The target is a glutathione S-transferase from an insect of the Endopterygota, one of a family of enzymes that attach glutathione to reactive compounds. The site addressed here spans several helices and loops, and offers a nanobody both aromatic surfaces and polar groups.

Target sequence: MTIDLYYLSLSPPSRAVILLTKALGIHLNLKVIDVSKGEQYKSKFIKMNPQHTVPTIDDNGFILTESRAIMGYLVDKYAKNDSLYPKDPKQRGIVDERLYFDLTRLYYNIFNAYIFIAFGMSNTVDDDKVKEVARAFEILNRYLEISEFVAGENLTIADFSIVISVGFAEIFGFDITAYDNVVDWYNRCKEALEKYGYEEINAPAELLGEWFRANSQ

Starting nanobody: QVQLVETGGGLVQAGGSLRLSCAASGNTSGFFTMGWFRQAPGKQRELVAAISYGGGTDYADSVKGRFTISRDNTKGSVYLQMNSLKPEDTAVYYCAADRGGFSDLYEEYWGRGTQVTVSS

Modelled complex:
């Protein structure tokens, strides 16, 4: 079964979906959307996705957006079992909670602190924004105090999403070494995900770090 | 509290020219892609032209060679020079801006539109 993925290789949410599809054995037909040329505004893409965002999947006519929803859908439909997205309401509730934490606190604050410098729209890091990144890492570190993975004792789609977000912060030079539980978990996740091409999928994102360093004062 | 306001619309004879301007107010930092869309009566809104912060442009096939988009990154303004106007260019023209620059953290802003009418 082949699924169309509209994506951008620099995009953390796009990379999280790609990583999960490798773990699930799903074949992707990759379709680049070049936002630097405004391709997200083409009428065909807007008809498919009124938000005109990536990642977007087309699963044989079923269109879905939002990486964290896409990942849940892919596990529920295509996984051999529910280990990556447990059907038990308490376990799933924690996974969902961690995915929303990633979206609203971790990923958002990293993006807000650094991305405009990488794109050359600013040259000065805002200390208040970096403090919000640090607060999100403090919370993540406390989640990992009581569990081996972000949502419990086993790997879930929350780890797929959050490991990419942590790597996103690291690309811009955010110092994660103050967060012992995060560091231990980060290494554990990278080891667990290496066979799915974690390094290859994330390699293009090093370019964002290069741009950030070039534009930062 | 970002606001986009279009100016420069009006009535023009076929073959004529108009220049649309879009002024942004409020926090204009982070406008990665700006553009012009149009909607003719009974038709869907369509992209006319887009321009990235770095100057990359895209145009609808129907306006290539006749319309030129430009932007002023310091003011957060975008412009559309419309030459060799045709009656089929008659529409409400909307300015749009996209904050974030990444394709998934999306804050989109639209102007109220300005009418362009091209008479034959």
């Amino acid at each position: 079964m082949t699924i169309d993925l509209y994506y951008l290789s620099l995009s953390p949410p796009s990379r999280a979906v790609i990583l999960l599809t490798k773990a699930l054995g799903i074949h992707l037909n990759l379709k680049v959307i070049d936002v630097s040329k405004g391709e997200q505004y083409k009428s065909k893409f807007i008809k498919m996705n009124p938000q005109h965002t990536v990642p977007t999947i087309d699963d044989n006519g079923f269109i879905l957006t939002e990486s964290r929803a896409i990942m849940g859908y892919l596990v529920d439909k295509y996984a051999k079992n529910d280990s990556l997205y447990p059907k038990d309401p308490k376990q799933r509730g924690i996974v969902d909670e961690r995915l929303y934490f990633d979206l609203t606190r971790l990923y958002y604050n990293i993006f807000n602190a650094y991305i405009f410098i990488a794109f050359g729209m600013s040259n000065t890091v805002d200390d208040d924004k970096v403090k919000e990144v640090a607060r999100a890492f403090e919370i993540l570190n406390r989640y990992l105090e009581i569990s081996e993975f972000v949502a419990g004792e086993n790997l879930t789609i929350a780890d797929f999403s959050i490991v990419i977000s942590v790597g996103f912060a690291e690309i811009f030079g955010f110092d994660i070494t103050a967060y012992d539980n995060v560091v231990d978990w980060y290494n554990r996740c990278k080891e667990a995900l290496e066979k799915y091409g974690y390094e290859e999928i994330n390699a293009p994102a090093e370019l964002l770090g290069e741009w950030f360093r070039a534009n930062s004062q | 509290q970002v606001q986009l306001v279009e100016t420069g619309g009006g009535l023009v004879q076929a073959g004529g020219s108009l220049r649309l301007s879009c002024a942004a107010s409020g926090n204009t930092s982070g406008f990665f892609t700006m553009g012009w869309f149009r909607q003719a009566p009974g038709k869907q809104r369509e992209l006319v032209a887009a321009i990235s912060y770095g100057g990359g442009t895209d145009y609808a096939d129907s306006v290539k060679g006749r319309f030129t988009i430009s932007r002023d990154n310091t003011k957060g303004s975008v412009y559309l020079q419309m030459n060799s106007l045709k009656p089929e260019d008659t529409a409400v023209y909307y300015c749009a801006a996209d904050r974030g620059g990444f394709s998934d953290l999306y804050e989109e802003y639209w102007g109220r539109g300005t009418q362009v009418t091209v008479s034959s």

All structures and binding effects described here are computed predictions, and none has been measured. Residues are numbered sequentially along each chain, not by an antibody scheme.

At the outset, the binder's CDR3 loop sets Phe102 among target residues including Leu10, Pro12, Phe111 and Phe119, while CDR1 and CDR2 lie against the target's Ser36 and Met121. Each step edits the parent, the best design so far.

## Step 1: Gly100→Asn

Gly100, in CDR3, only grazes the target's Phe111 and Phe116. With Gly100→Asn in place, the modelled binder appears roughly to match the parent, which is retained. The asparagine rests against target Phe111, but a polar amide probably gains little from an aromatic neighbour.

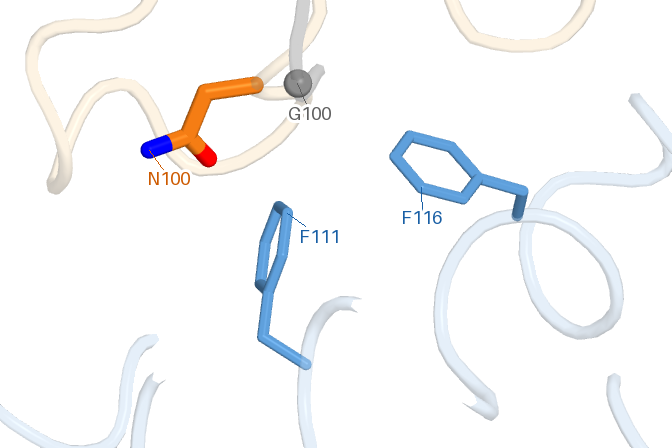
Gly100→Asn beside target Phe111 and Phe116, with the old residue in gray, the new side chain in orange and target residues in blue. Dashes in these pictures mark polar contacts in a single prediction; the text goes by what most predictions agree on, which may be fewer bonds.

## Step 2: Phe32→Val and Glu108→Leu

Phe32 of CDR1 lies against the target's Val35, Ser36, Phe119 and Met121, and Glu108 of CDR3 hydrogen-bonds to target His52. The complex bearing both edits is predicted to be far looser than the parent's. No reliable pose emerges. Lost aromatic surface, a lost hydrogen bond or both could be responsible.

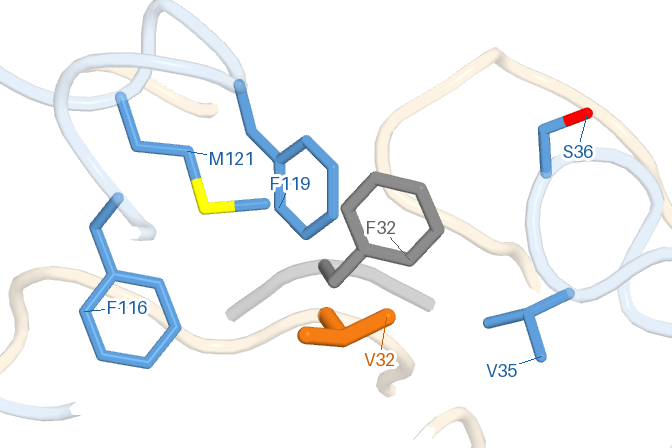
Phe32→Val among target Val35, Ser36, Phe119 and Met121.

## Step 3: Gly101→Asn and Leu105→Met

Within CDR3, Gly101 has marginal contact with target Val35, while Leu105 leans on target Tyr107, Tyr108 and Phe111. Introducing asparagine and methionine lowers the predicted affinity. The variant cannot be placed with confidence, so contacts offer no explanation, and the parent stands.

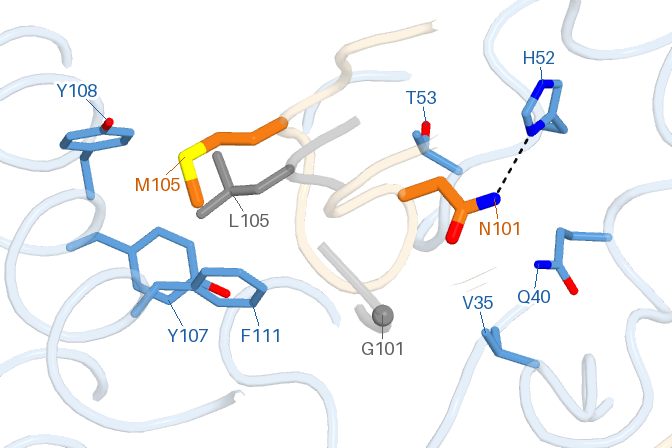
Gly101→Asn and Leu105→Met with target Val35, Tyr107, Tyr108 and Phe111.

## Step 4: Gly30→Arg and Asp58→Asn

Gly30 of CDR1 scarcely reaches target Phe116 and Met121, and Asp58 of CDR2 just brushes target Lys37 and Lys42. According to the prediction, the two edits make the binder better at holding the target, and both are carried forward.

Arg30 lies along Phe116 and Met121 and hydrogen-bonds to the latter's backbone, whereas Asn58 stays peripheral. Arginine's long stem plausibly suits this nonpolar patch, although neither edit is tested alone.

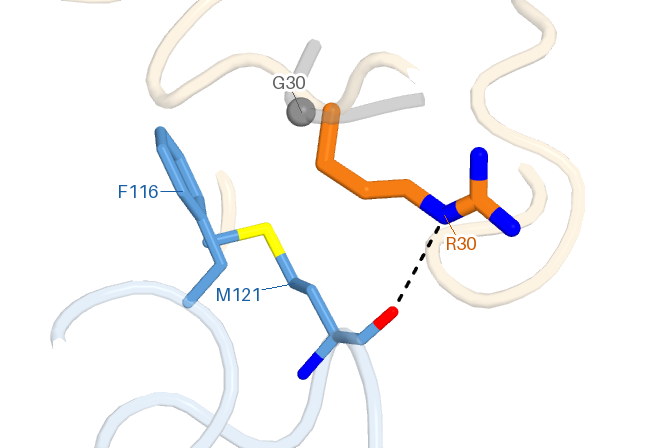
Gly30→Arg beside target Phe116 and Met121.

## Step 5: Arg30→Val and Arg99→Leu

Both arginines touch target Phe116. Arg30 also engages target Met121, while Arg99 of CDR3 hydrogen-bonds to target Asn112 and sits near the like charge of target Lys129. Introduced into this binder, the pair is a large predicted setback for binding. The pose is uncertain; perhaps these shorter, nonpolar side chains lack the reach or hydrogen bonding of arginine.

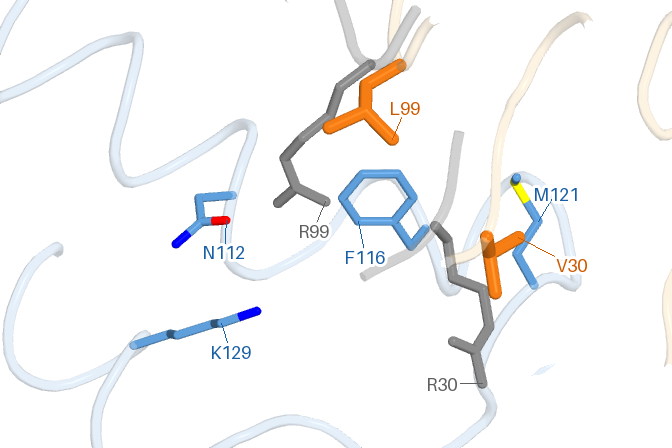
Arg30→Val and Arg99→Leu with target Asn112, Phe116, Met121 and Lys129.

## Step 6: Asp104→Glu and Glu108→Asp

In the parent, Asp104 of CDR3 touches the target's Pro13 and Glu66, hydrogen-bonds to its Val54 backbone and Ser67, and forms a salt bridge with its Arg68. Binder Glu108 now only skims target His52. With the two acids exchanged, the modelled binder appears to outbind the parent, and replaces it.

Glu104 gives up the Val54 bond but keeps Ser67 and Arg68 and reaches target Pro55. Asp108 hydrogen-bonds to target Tyr41 and His52. Since charge is unchanged, the gain probably reflects where the carboxylates sit.

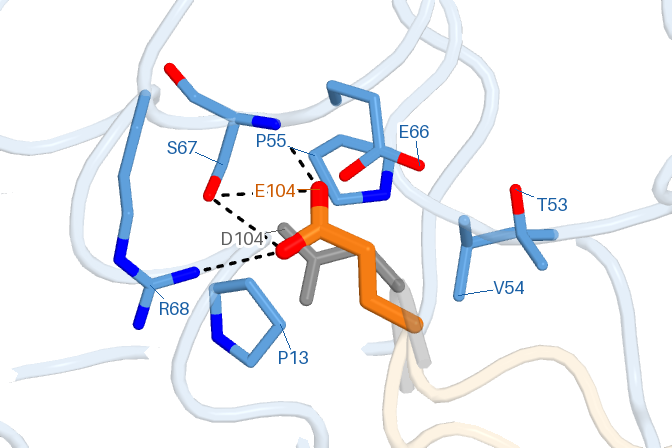
Asp104→Glu among target Pro13, Pro55, Glu66, Ser67 and Arg68.

## Step 7: Gly56→Arg and Asp98→Tyr

Gly56 of CDR2 lies at the fringe of target Ser36 and Lys37. Asp98 of CDR3 hydrogen-bonds to target Gln40 and, through its backbone, to target Tyr41, and also touches target His52. The complex with these edits is expected to be much looser than the parent's.

Arg56 finds no lasting partner, and Tyr98 retains only packing against Tyr41. The broken polar network is a likely cause, though the arginine may contribute.

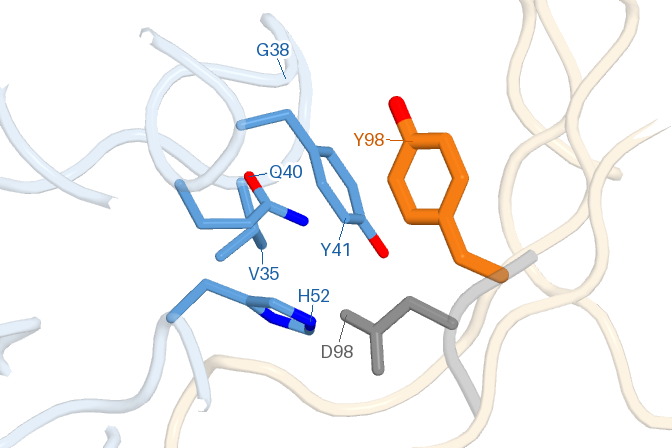
Asp98→Tyr near target Gln40, Tyr41 and His52.

## Step 8: Gly35→Glu and Ser52→Ala

The binder's Gly35, in CDR1, hardly meets target Tyr41; its Ser52, in CDR2, touches target Ser36 and hydrogen-bonds to that residue's backbone. Introducing both edits lowers the computed affinity, so the parent stays.

Glu35 hydrogen-bonds to Tyr41 and Ala52 touches target Lys37, but the framework's Phe37 loses contact with target Tyr41 and Ile46. The glutamate may be intruding on space the tyrosine needs.

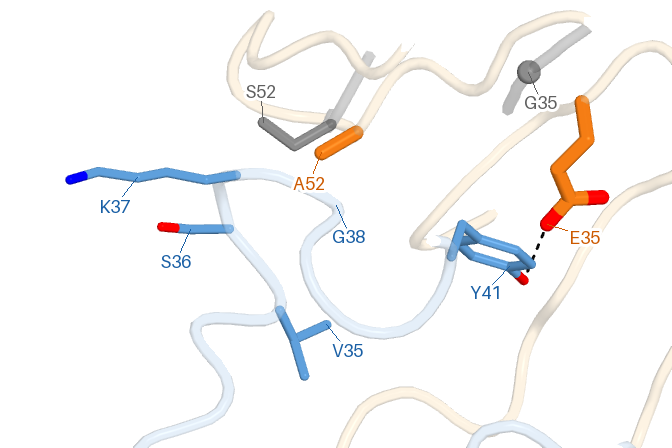
Gly35→Glu and Ser52→Ala with target Ser36, Lys37 and Tyr41.

## Step 9: Ser52→Arg

The same serine, bonded to the backbone of target Ser36, now becomes arginine. According to the prediction, this makes the binder far worse at holding the target. No dependable pose is found. A bulky cation probably fits poorly against a close-lying target loop that carries Lys37.

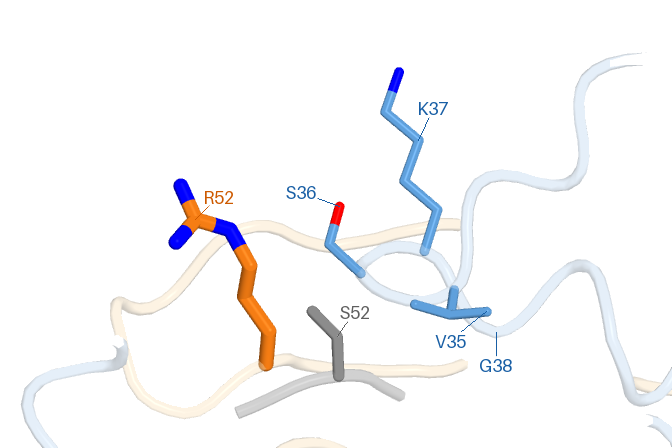
Ser52→Arg beside target Val35, Ser36, Lys37 and Gly38.

## Step 10: Arg99→Tyr

In the present parent, Arg99 rests on target Phe116. Introduced into this binder, tyrosine is predicted to be a roughly neutral change, and it is not kept. Its ring touches target Phe111 and Phe116, while binder Phe32 loses those same partners, which suggests that one aromatic contact simply replaces another.

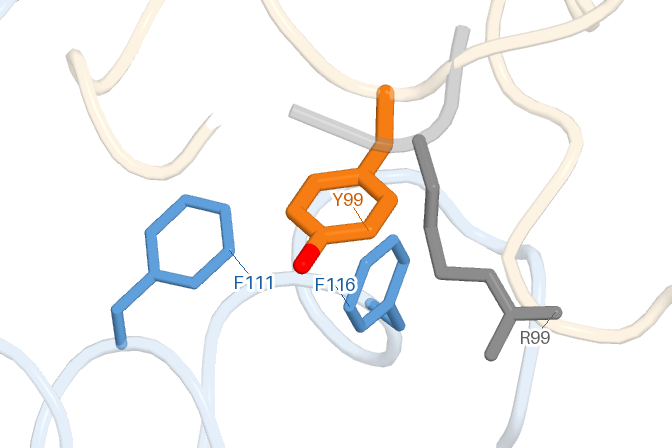
Arg99→Tyr with target Phe111 and Phe116.

## Step 11: Ser52→Ala

This time alanine alone replaces Ser52, removing the hydroxyl next to the backbone of target Ser36. With it in place, the modelled binder appears to outbind the parent, and the edit is carried forward.

Ala52 nestles against target Ser36 and Lys37. The serine's hydrogen bond may not have repaid the cost of shedding water. The result also points to Glu35 as the liability in step 8.

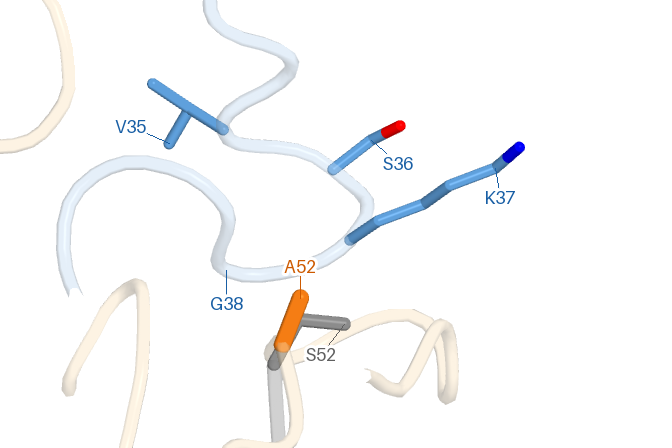
Ser52→Ala beside target Val35, Ser36, Lys37 and Gly38.

## Step 12: Gly35→Glu and Asp98→Asn

Binder Gly35 grazes target Tyr41, and Asp98 engages target Gln40, Tyr41 and His52. The complex bearing glutamate and asparagine here is predicted to be far looser than the parent's.

Both new residues hydrogen-bond to Tyr41, yet position 98 loses Gln40 and His52, and binder Phe37 again parts from target Tyr41 and Ile46. The new bonds seem to come at the expense of the surrounding fit.

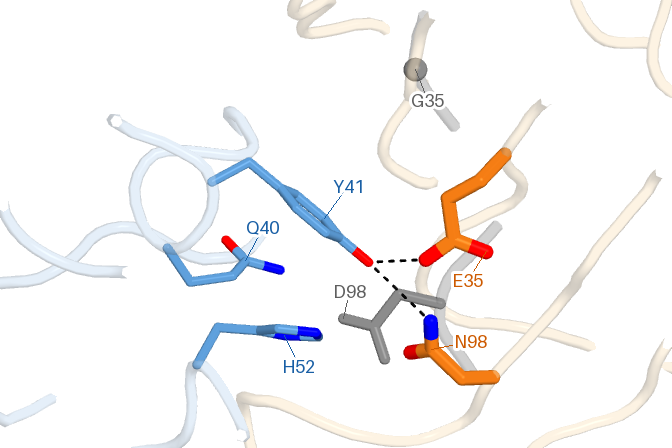
Gly35→Glu and Asp98→Asn with target Gln40, Tyr41 and His52.

## Step 13: Arg99→Tyr and Glu104→Leu

Arg99 touches target Phe116, while Glu104 hydrogen-bonds to target Ser67 and pairs with target Arg68. Introducing the two edits sharply lowers the predicted affinity, and no trustworthy pose results. Because Tyr99 is about neutral in step 10, suspicion falls on Leu104, which can make none of the carboxylate's polar interactions.

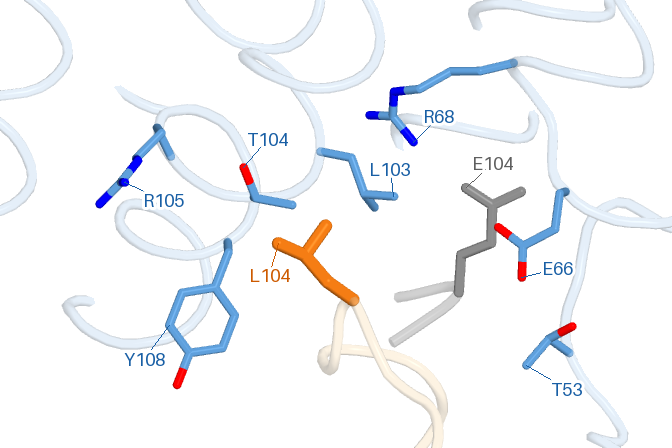
Glu104→Leu, laid onto the parent's pose, near target Thr53, Glu66 and Arg68.

## Step 14: Glu104→Asp

This edit shortens the acid that touches target Pro13, Pro55, Glu66, Ser67 and Arg68. According to the prediction, it makes the binder worse at holding the target, so glutamate stays.

Asp104 keeps the salt bridge and regains the backbone bond to target Val54, but misses Pro55 and the backbone of Ser67. Glutamate's extra methylene apparently supplies useful reach, and probably accounts for at least part of the gain in step 6.

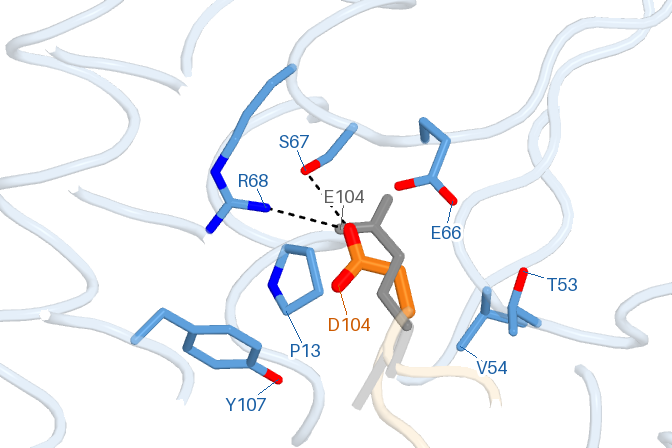
Glu104→Asp among target Pro13, Val54, Glu66, Ser67 and Arg68.

## Step 15: Leu105→Tyr

Leu105 sits against the target's Tyr107, Tyr108 and Phe111. Introduced into this binder, tyrosine is a predicted improvement for binding, and the variant becomes the parent.

Tyr105 lies against target Leu103, Tyr107 and Tyr108 and hydrogen-bonds to the backbones of Leu103 and Tyr108. It likely succeeds by combining a broad ring with a polar tip that leucine lacks.

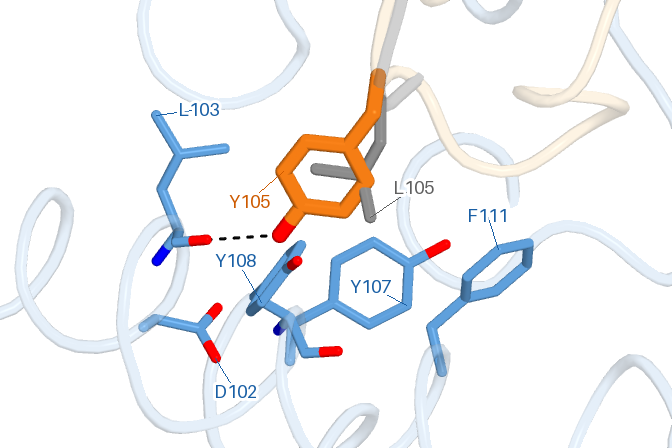
Leu105→Tyr with target Leu103, Tyr107, Tyr108 and Phe111.

## Step 16: Gly35→Leu

Binder Gly35, in faint contact with target Tyr41, now receives a nonpolar side chain. With leucine in place, the modelled binder appears to underperform the parent by a wide margin.

Leu35 presses on Tyr41, but binder Phe32 loses target Phe111 and Phe116, and binder Thr33 loses target Gly38. Since glutamate also fares poorly here, bulk is the likely problem, whatever its polarity.

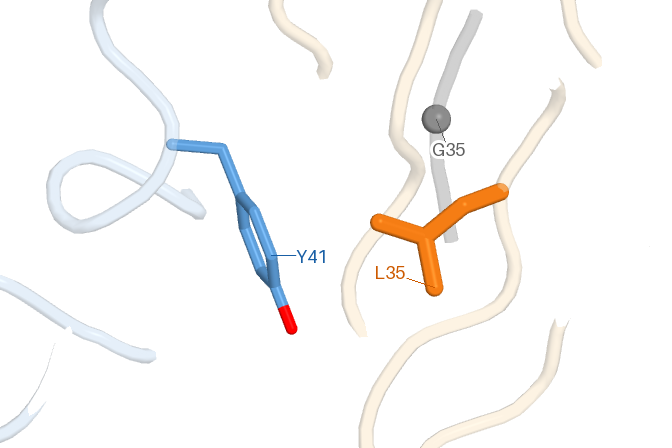
Gly35→Leu beside target Tyr41.

## Step 17: Ser103→Asp and Asp108→Gly

In CDR3, Ser103 touches target Phe111 and bonds through its backbone to target Tyr107, while Asp108 hydrogen-bonds to target His52. The complex with both edits is expected to be much looser than the parent's.

Asp103 hydrogen-bonds to target Ser11 and Tyr107, but Gly108 makes no persistent contact. Burying a new charge and releasing His52 may each be costly; this step cannot separate them.

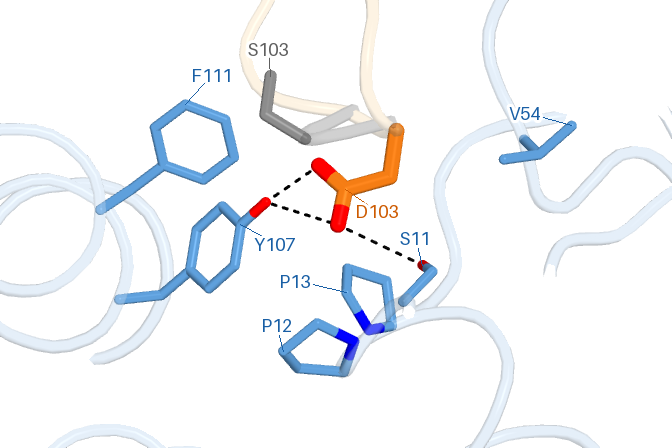
Ser103→Asp among target Ser11, Pro13, Tyr107 and Phe111.

## Step 18: Arg30→Glu and Glu104→Arg

Two charges are reversed: that of Arg30, which rests on target Phe116, and that of Glu104, which engages target Ser67 and Arg68. Introducing the pair greatly lowers the computed affinity, and the parent is retained.

Glu30 still touches Phe116, whereas Arg104 leaves the polar site and contacts only target Leu103. Repulsion from Arg68 is a plausible cause, though Glu30 may share the blame.

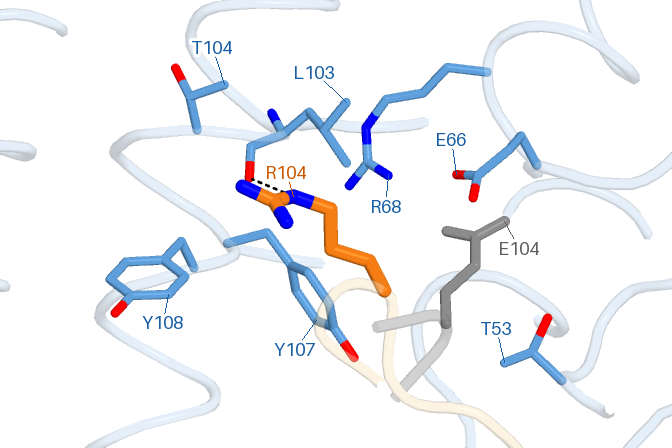
Glu104→Arg near target Glu66, Arg68 and Leu103.

## The resulting design

The best design is that of step 15, which carries Gly30→Arg, Ser52→Ala, Asp58→Asn, Asp104→Glu, Leu105→Tyr and Glu108→Asp. It is predicted to bind far better than the starting nanobody, and its interface is modelled with confidence.

Final sequence: QVQLVETGGGLVQAGGSLRLSCAASGNTSRFFTMGWFRQAPGKQRELVAAIAYGGGTNYADSVKGRFTISRDNTKGSVYLQMNSLKPEDTAVYYCAADRGGFSEYYEDYWGRGTQVTVSS

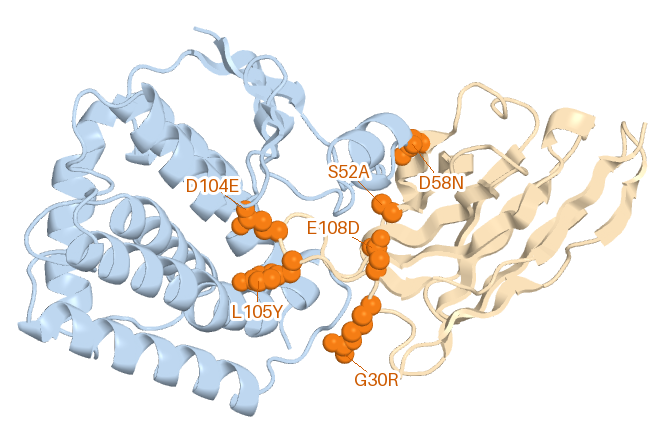
The whole final complex, with the target in pale blue, the binder in pale orange and side chains that differ from the start as orange spheres.

## What the target asks of a binder

The predictions favor a CDR3 that combines aromatic packing with precisely placed acids. Position 104 does best with glutamate, long enough to engage the target's Ser67 backbone as well as its Arg68. Position 105 does best with tyrosine, which both packs and hydrogen-bonds. Binder Phe102, never edited, fills a largely nonpolar pocket. Asp98 and Asp108 hold the region around target Gln40, Tyr41 and His52, while Arg30 and Phe32 cover the patch around target Phe116, though these four positions are tested only in paired edits.

Elsewhere the predictions favor small residues: glycine at binder position 35, leaving room for target Tyr41, and alanine at 52, against target Ser36 and Lys37. They disfavor bulk at either position, a nonpolar or positive residue at 104, and new contacts that come at the cost of the packing around them.